Interviewer: The target is archaeal ribonuclease P protein component 1: MQLNRKDVIRSELIGTTIKIVDSKNPSLIGNEGKIIDETKNSFKIAYNDKTKVVLKEQITFDIKFKNQTIRVDGKLFVGKPEDRIKK

The starting nanobody, numbered sequentially along its chain, is: DVQLVESGGGLVQPGGSLRLSCAASGRTSSINAMGWFRQAPGKAREFVVAITREGATIDAVSLEGRFTISRDNAKNTVYLQINSLRPEDTAVYYCASSSSGGILKMVSEEGVDYWGQGTLVTVSS

Backbone model:
Amino acid sequence: MQLNRKDVIRSELIGTTIKIVDSKNPSLIGNEGKIIDETKNSFKIAYNDKTKVVLKEQITFDIKFKNQTIRVDGKLFVGKPEDRIKK
Amino acid sequence: DVQLVESGGGLVQPGGSLRLSCAASGRTSSINAMGWFRQAPGKAREFVVAITREGATIDAVSLEGRFTISRDNAKNTVYLQINSLRPEDTAVYYCASSSSGGILKMVSEEGVDYWGQGTLVTVSS
Repeated sequence: MQLNRKDVIRSELIGTTIKIVDSKNPSLIGNEGKIIDETKNSFKIAYNDKTKVVLKEQITFDIKFKNQTIRVDGKLFVGKPEDRIKK
Repeated sequence: DVQLVESGGGLVQPGGSLRLSCAASGRTSSINAMGWFRQAPGKAREFVVAITREGATIDAVSLEGRFTISRDNAKNTVYLQINSLRPEDTAVYYCASSSSGGILKMVSEEGVDYWGQGTLVTVSS
């Protein structure tokens, strides 16, 4: 059975829309965008027609699911996505 | 398989506090995350909090930080501390575990691999 690349991405934060609610960089606060890529220490976030790379440890953000909003500290996701799944 | 057994439910007054426990047994080494859901009468079951094996947590923003999860790794037990109880917190509280994926998998019922039987918390007005 072929591993579905989209399932791997969706099992992590890729594709989720987030809102930054706190950051050491105040210009990031209030920004809302989709996580399109992730490294050990950073997210790449799409805002309209632009992308930005933000450090996970420097943000607190909200993830919106259908009926709930979940607030997370970006430090929780430091590390490669595949390493977090195996833990 | 994993077995989850909740305890600590009961009747409490508004403003009070309650601590729930969930002991895991069986194939506990396969557990990636544990957490709590709740189901109020006539409502869908909703996510409350979750914790990873390493102790990192996530929680529902609507609960305003009144719900705190903690873990005793030696006992394979998680605890749910509920403070400032309100009548709307009346629900059956379910322990849940996931054996795969990251902690965000715990936010939906479809991401849960094993459920406990539930423990009733009643907050009287």

Designer: Every structure and binding effect we discuss is computed rather than measured.

Interviewer: Does E54G/A56Y/V107I do anything to binding at all?

Designer: Yes, it strengthens predicted binding, and this mutant becomes the baseline. In the binder's CDR2, Glu54 has no lasting contact, whereas Gly54 forms a backbone hydrogen bond with target Lys87, as does binder Thr52. Tyr56 extends alanine's contact with target Leu76 to Lys75 and Lys87. In CDR3, Ile107 meets target Phe65 and Ile70, as valine does. The three substitutions arrive together, so none earns the credit alone.

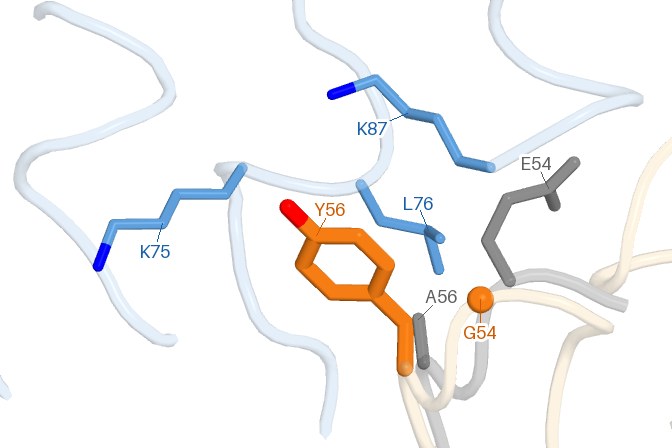
A56Y and E54G beside target Lys75, Leu76 and Lys87, with old side chains gray, new ones orange and target residues blue. Only one of the repeated predictions is pictured each time, with dashes for its possible hydrogen bonds; the text counts only contacts that most of the models share.

Interviewer: Does G54Y leave binding unchanged?

Designer: No, predicted binding goes down. Tyrosine rests against target Lys87, but the hydrogen bonds to that residue from binder positions 52 and 54 disappear. Glycine probably allows a close backbone approach that a side chain hinders.

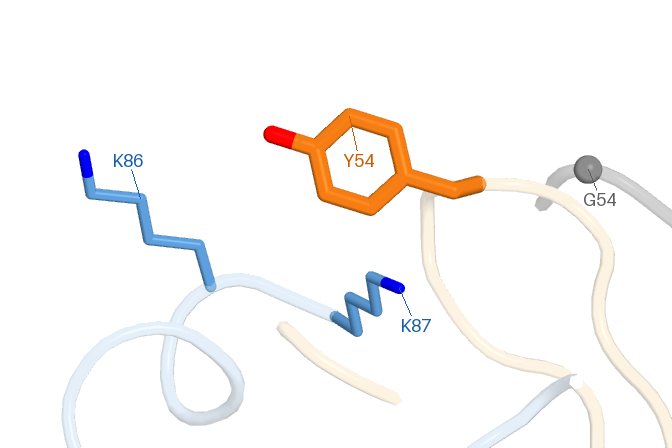
G54Y beside target Lys86 and Lys87.

Interviewer: Does the N32Y/G101R mutant outperform the baseline?

Designer: Yes, it is predicted to, and both substitutions carry forward. Tyr32 in CDR1 brushes target Leu76, Arg84, Ile85 and Lys87, where asparagine grazes only Ile85. Binder position 101 skims Ile85 either way. Such faint contacts explain little, so the benefit may be indirect: binder Ile103 takes over target Phe77 from binder Leu104, whose backbone now bonds to target Glu12.

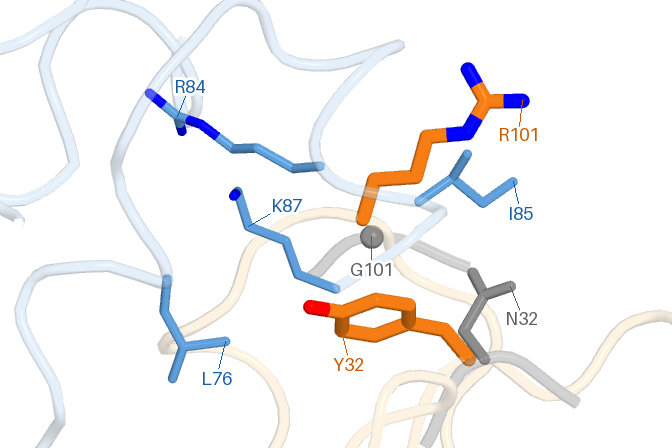
N32Y and G101R with target Leu76, Arg84, Ile85 and Lys87.

Interviewer: Does I58Q/G102A/S108Q affect binding at all?

Designer: Yes, it greatly weakens modelled binding. Binder Ile58 lies against target Val72 and Leu76, while glutamine instead meets Ile70 and bonds to the Arg71 backbone. Binder position 102 trades a faint touch on target Glu12 for one on Val8, and Gln108 stays on target Phe65. The nanobody shifts, and its Asp59 loses backbone pairing with target Arg71. A polar group on a hydrophobic patch is a plausible cause, though not an isolated one.

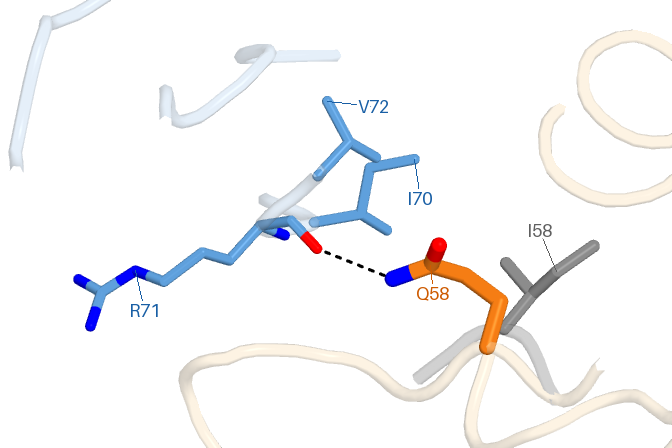
I58Q near target Ile70, Arg71 and Val72, with the old binder laid onto the new pose.

Interviewer: Is binding the same with Y32R/L104V?

Designer: No, it is predicted to fall steeply. Val104 keeps the backbone bond to target Glu12 but exchanges Leu13 for Phe65, and Arg32 grazes less of the target than tyrosine does. CDR2 also loses its hold on target Lys87. Either the shorter valine or a positive charge near that lysine could be responsible.

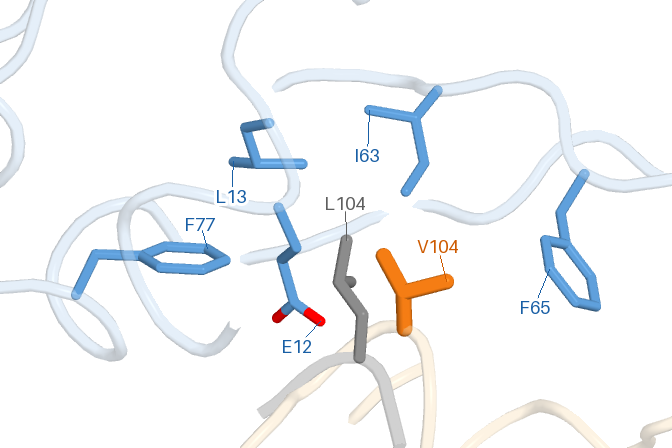
L104V among target Glu12, Leu13, Ile63, Phe65 and Phe77.

Interviewer: Does the T57V mutant outperform the baseline?

Designer: No, they perform alike in the predictions, so Thr57 stays. Both side chains only skim target Arg71, which suggests that exchanging a hydroxyl for a methyl here matters little to the interface.

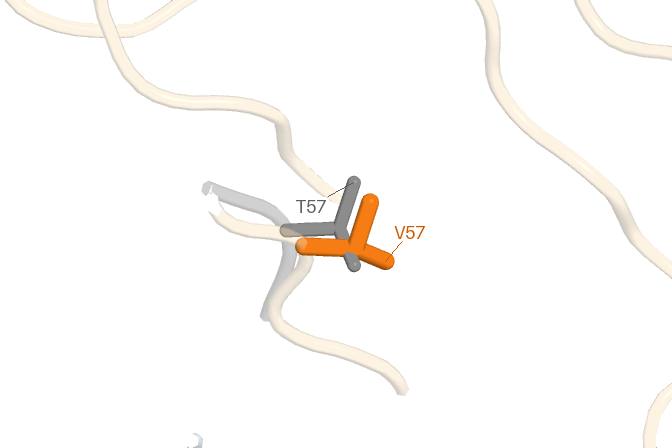
T57V, with no target residue close enough to be drawn.

Interviewer: Does K105Q do anything to binding?

Designer: Yes, it weakens predicted binding. Binder Lys105 has no stable partner, and glutamine only brushes target Val8 and Glu12. However, its neighbor Ile103 leaves target Phe77, and binder Leu104 loses its bond to Glu12. The lysine may therefore help set the shape of CDR3.

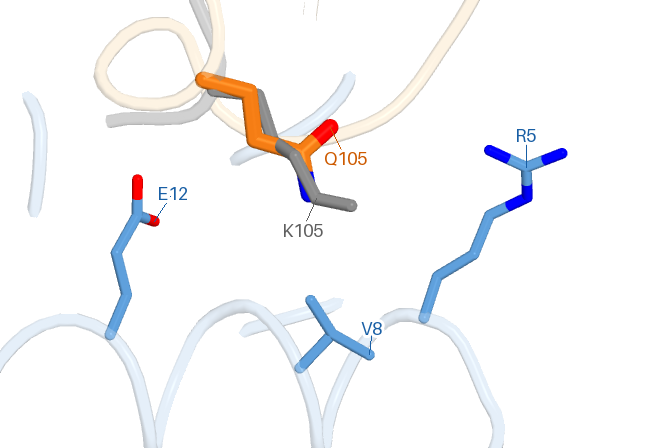
K105Q near target Arg5, Val8 and Glu12.

Interviewer: Does Y56G/K105R/I107V leave binding unchanged?

Designer: No, computed binding goes down. Binder Tyr56 spans target Asp73, Lys75, Leu76 and Lys87, whereas glycine hardly reaches Leu76. Arg105, like lysine, finds no lasting partner, and Val107 retains target Phe65 and Ile70. Losing the ring is the most visible change, but the other substitutions may contribute.

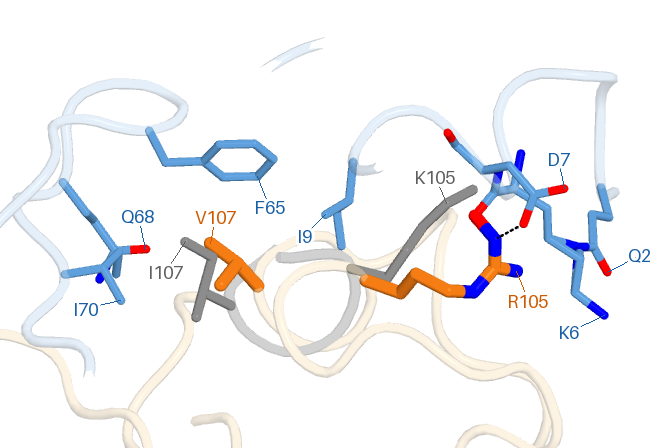
I107V and K105R with target residues including Lys6, Asp7, Phe65 and Ile70.

Interviewer: Does the I107L mutant bind better than the baseline?

Designer: No, it is expected to underperform. Both isomers sit on target Phe65 and Ile70, but with leucine, binder Ile103 leaves target Phe77 and binder Ile58 moves from target Leu76 to Ile70. Side-chain branching seems to influence how the surrounding hydrophobic residues fit together.

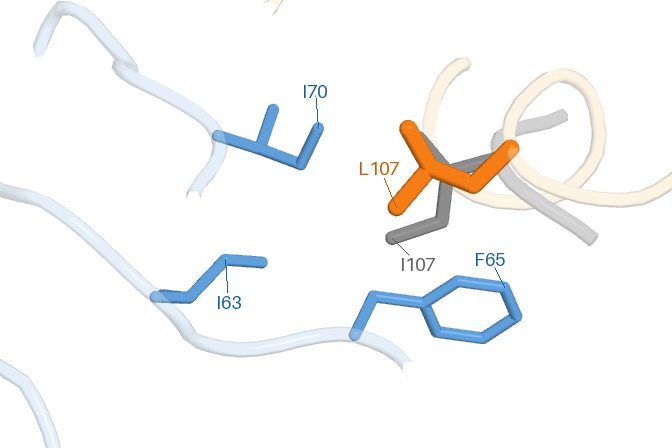
I107L beside target Ile63, Phe65 and Ile70.

Interviewer: Does Y56R/I58V have any effect on binding?

Designer: Yes, modelled binding weakens. Arg56 gains a salt bridge with target Asp73, but sits near the like charge of Lys75 and lacks tyrosine's contact with Lys87. The CDR2 hydrogen bonds to Lys87 go too, and the smaller Val58 keeps target Val72 while losing Leu76. The salt bridge apparently cannot repay these combined costs.

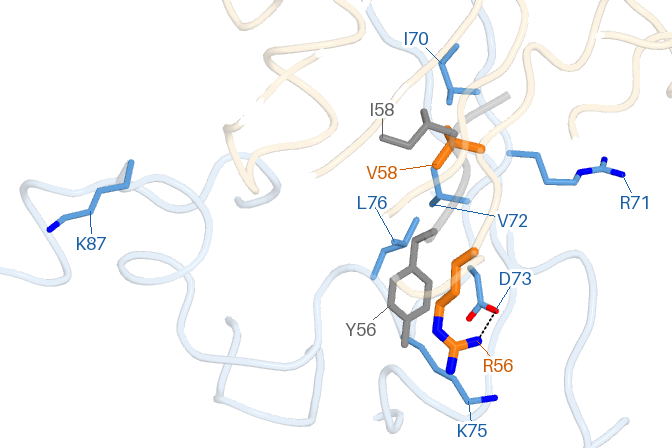
Y56R and I58V with target residues including Val72, Asp73, Lys75, Leu76 and Lys87.

Interviewer: Does binding stay level with Y32E/I103Y?

Designer: No, it drops in the prediction. Binder Ile103 bonds through its backbone to target Glu12 and nestles against Leu76 and Phe77, while tyrosine keeps only Leu76. Glu32 merely grazes target Lys87 despite their opposite charges, and CDR2 loses its bonds there. The ring may fit poorly at 103, though its effect cannot be separated from the glutamate's.

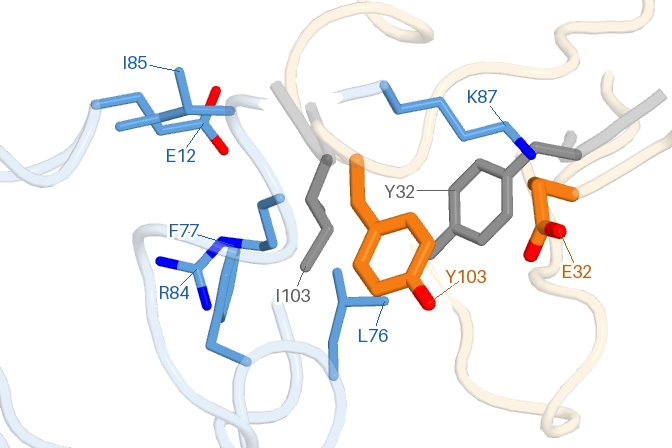
I103Y and Y32E with target Glu12, Leu76, Phe77, Arg84, Ile85 and Lys87.

Interviewer: Does the I103S/I107V mutant outperform the baseline?

Designer: No, it is predicted to underperform by a wide margin. Ser103 still reaches target Leu76 and Phe77, and Val107 still meets target Phe65 and Ile70. Yet position 103 loses its bond to target Glu12, and CDR2 its bonds to target Lys87. Smaller side chains probably touch the same partners without filling the space as well.

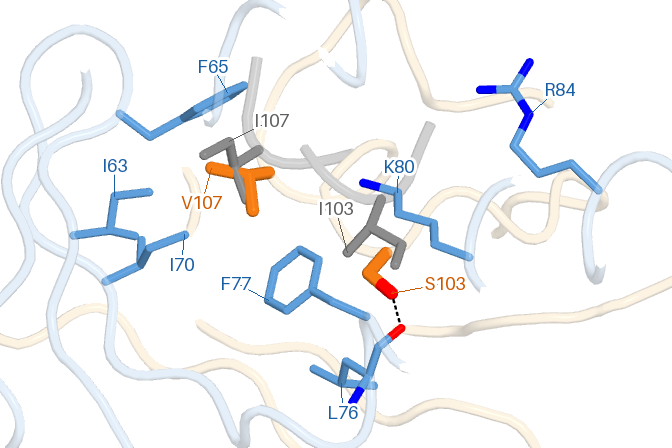
I103S and I107V with target residues including Phe65, Ile70, Leu76 and Phe77.

Interviewer: Does R53V/G54L change binding at all?

Designer: Yes, it sharply weakens predicted binding. Val53 gives up arginine's light touch on target Ile85 and Lys87. Leu54 leans on Lys87 in place of glycine's backbone bond, and binder Tyr56 loses target Lys75 and Lys87. This echoes G54Y, although removing the arginine may add to the damage.

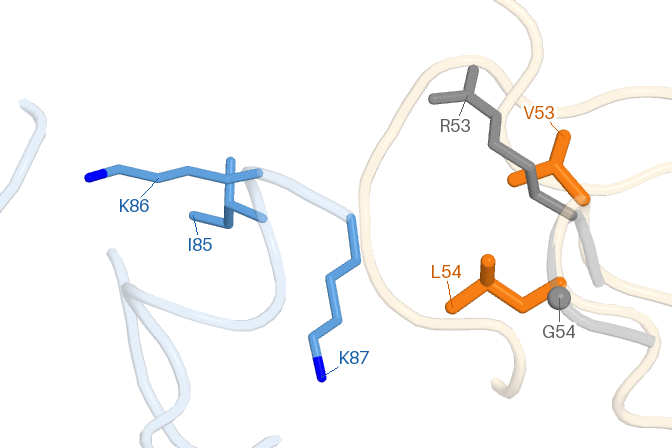
G54L and R53V beside target Ile85, Lys86 and Lys87.

Interviewer: Does S108P leave binding unchanged?

Designer: No, computed binding falls a long way. Binder Ser108 rests on target Phe65, which proline scarcely reaches, and binder Ile103 comes off target Leu76 and Phe77. Proline restricts the backbone and lacks an amide hydrogen, so it may distort CDR3.

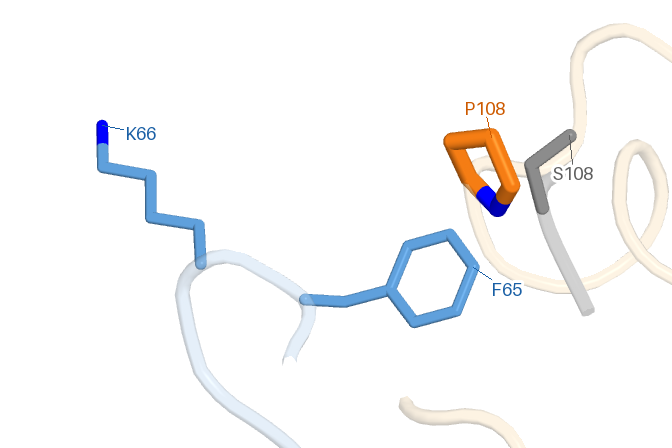
S108P beside target Phe65 and Lys66.

Interviewer: Does the G54R/I107R mutant beat the baseline?

Designer: No, its predicted binding is far poorer. The nanobody cannot be placed reliably, so its new contacts are unknown. In the baseline, Gly54 bonds to target Lys87 and Ile107 covers target Phe65 and Ile70. A long, charged side chain plausibly suits neither site.

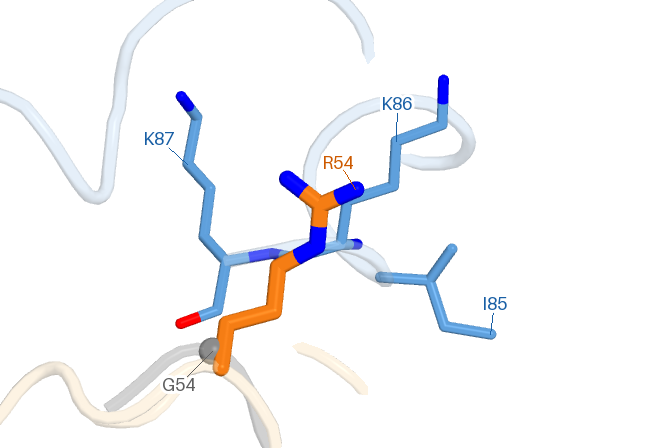
G54R near target Ile85, Lys86 and Lys87, with the mutant laid onto the baseline's pose.

Interviewer: Does I103T do anything to binding?

Designer: Yes, it is expected to weaken it severely. Threonine keeps target Leu76 but loses Phe77 and the backbone bond to Glu12. The nanobody moves, and its CDR2 bonds to target Lys87 break. Threonine branches like isoleucine but is smaller and polar, so hydrophobic bulk of a suitable shape appears important here.

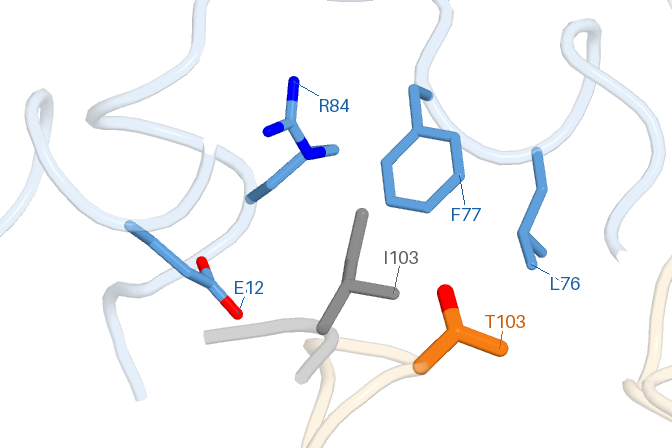
I103T among target Glu12, Leu76, Phe77 and Arg84.

Interviewer: Is binding unchanged by T52Q?

Designer: No, modelled binding drops greatly. Binder Thr52 hydrogen-bonds to the backbone of target Lys87, whereas glutamine lies on Leu76. Binder Gly54 loses its bond to Lys87 as well, and Tyr56 its packing there. Glutamine is also polar, but is probably too long for this arrangement.

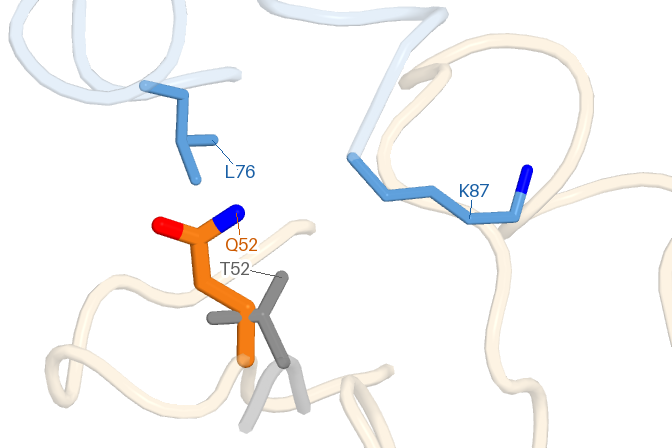
T52Q beside target Leu76 and Lys87.

Interviewer: Does the I58F mutant outperform the baseline?

Designer: Yes, it does in the predictions, and it becomes the baseline. Isoleucine contacts target Val72 and Leu76, while phenylalanine covers Ile70 and Val72 along a target strand. Binder Thr52 picks up target Leu76 as binder Ile103 releases it, and binder Arg101 bonds to the backbone of target Pro81. The broad ring probably covers the strand's hydrophobic face more fully.

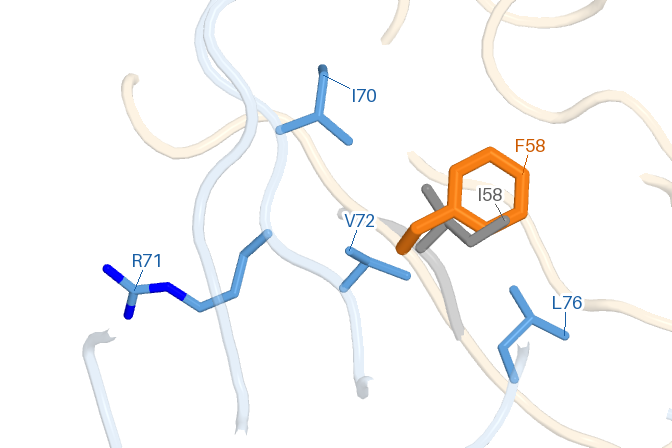
I58F beside target Ile70, Arg71, Val72 and Leu76.

Interviewer: Which design comes out best overall?

Designer: The one carrying N32Y/E54G/A56Y/I58F/G101R/V107I. It is predicted to bind far better than the starting nanobody, with a confidently modelled interface.

Its sequence is: DVQLVESGGGLVQPGGSLRLSCAASGRTSSIYAMGWFRQAPGKAREFVVAITRGGYTFDAVSLEGRFTISRDNAKNTVYLQINSLRPEDTAVYYCASSSSRGILKMISEEGVDYWGQGTLVTVSS

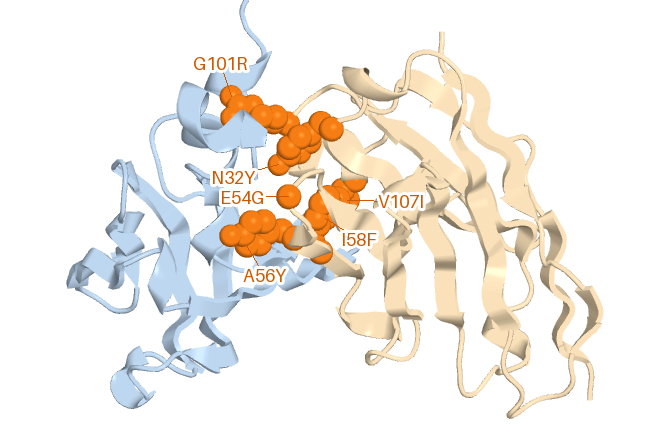
The whole final complex, with the target pale blue, the binder pale orange and side chains that differ from the start as orange spheres.

Interviewer: What does this target want from a binder?

Designer: The predictions favor closely fitted hydrophobic packing, framed by backbone hydrogen bonds. Binder Phe47, Asp59 and Val61 bond along the target strand from Gln68 to Arg71. Beside them, an aromatic Phe58 and a branched Ile107 cover target Phe65, Ile70 and Val72, with binder Ser108 also on Phe65. In CDR3, the aliphatic Ile103 and Leu104 meet target Phe77 and Leu13 respectively, while their backbones bond to Glu12.

At the target's terminal Lys87, the favored binder residues are a short, polar Thr52, a flexible Gly54 and an aromatic Tyr56. Binder Tyr32 and Arg101 help as a pair, though their separate contributions are unknown.

The predictions argue against a longer side chain at binder position 52, bulk at 54, small polar residues at 103 and proline at 108. They also disfavor leucine at 107 despite its unchanged partners, and glutamine at 105, where lysine seems to matter without any steady contact of its own.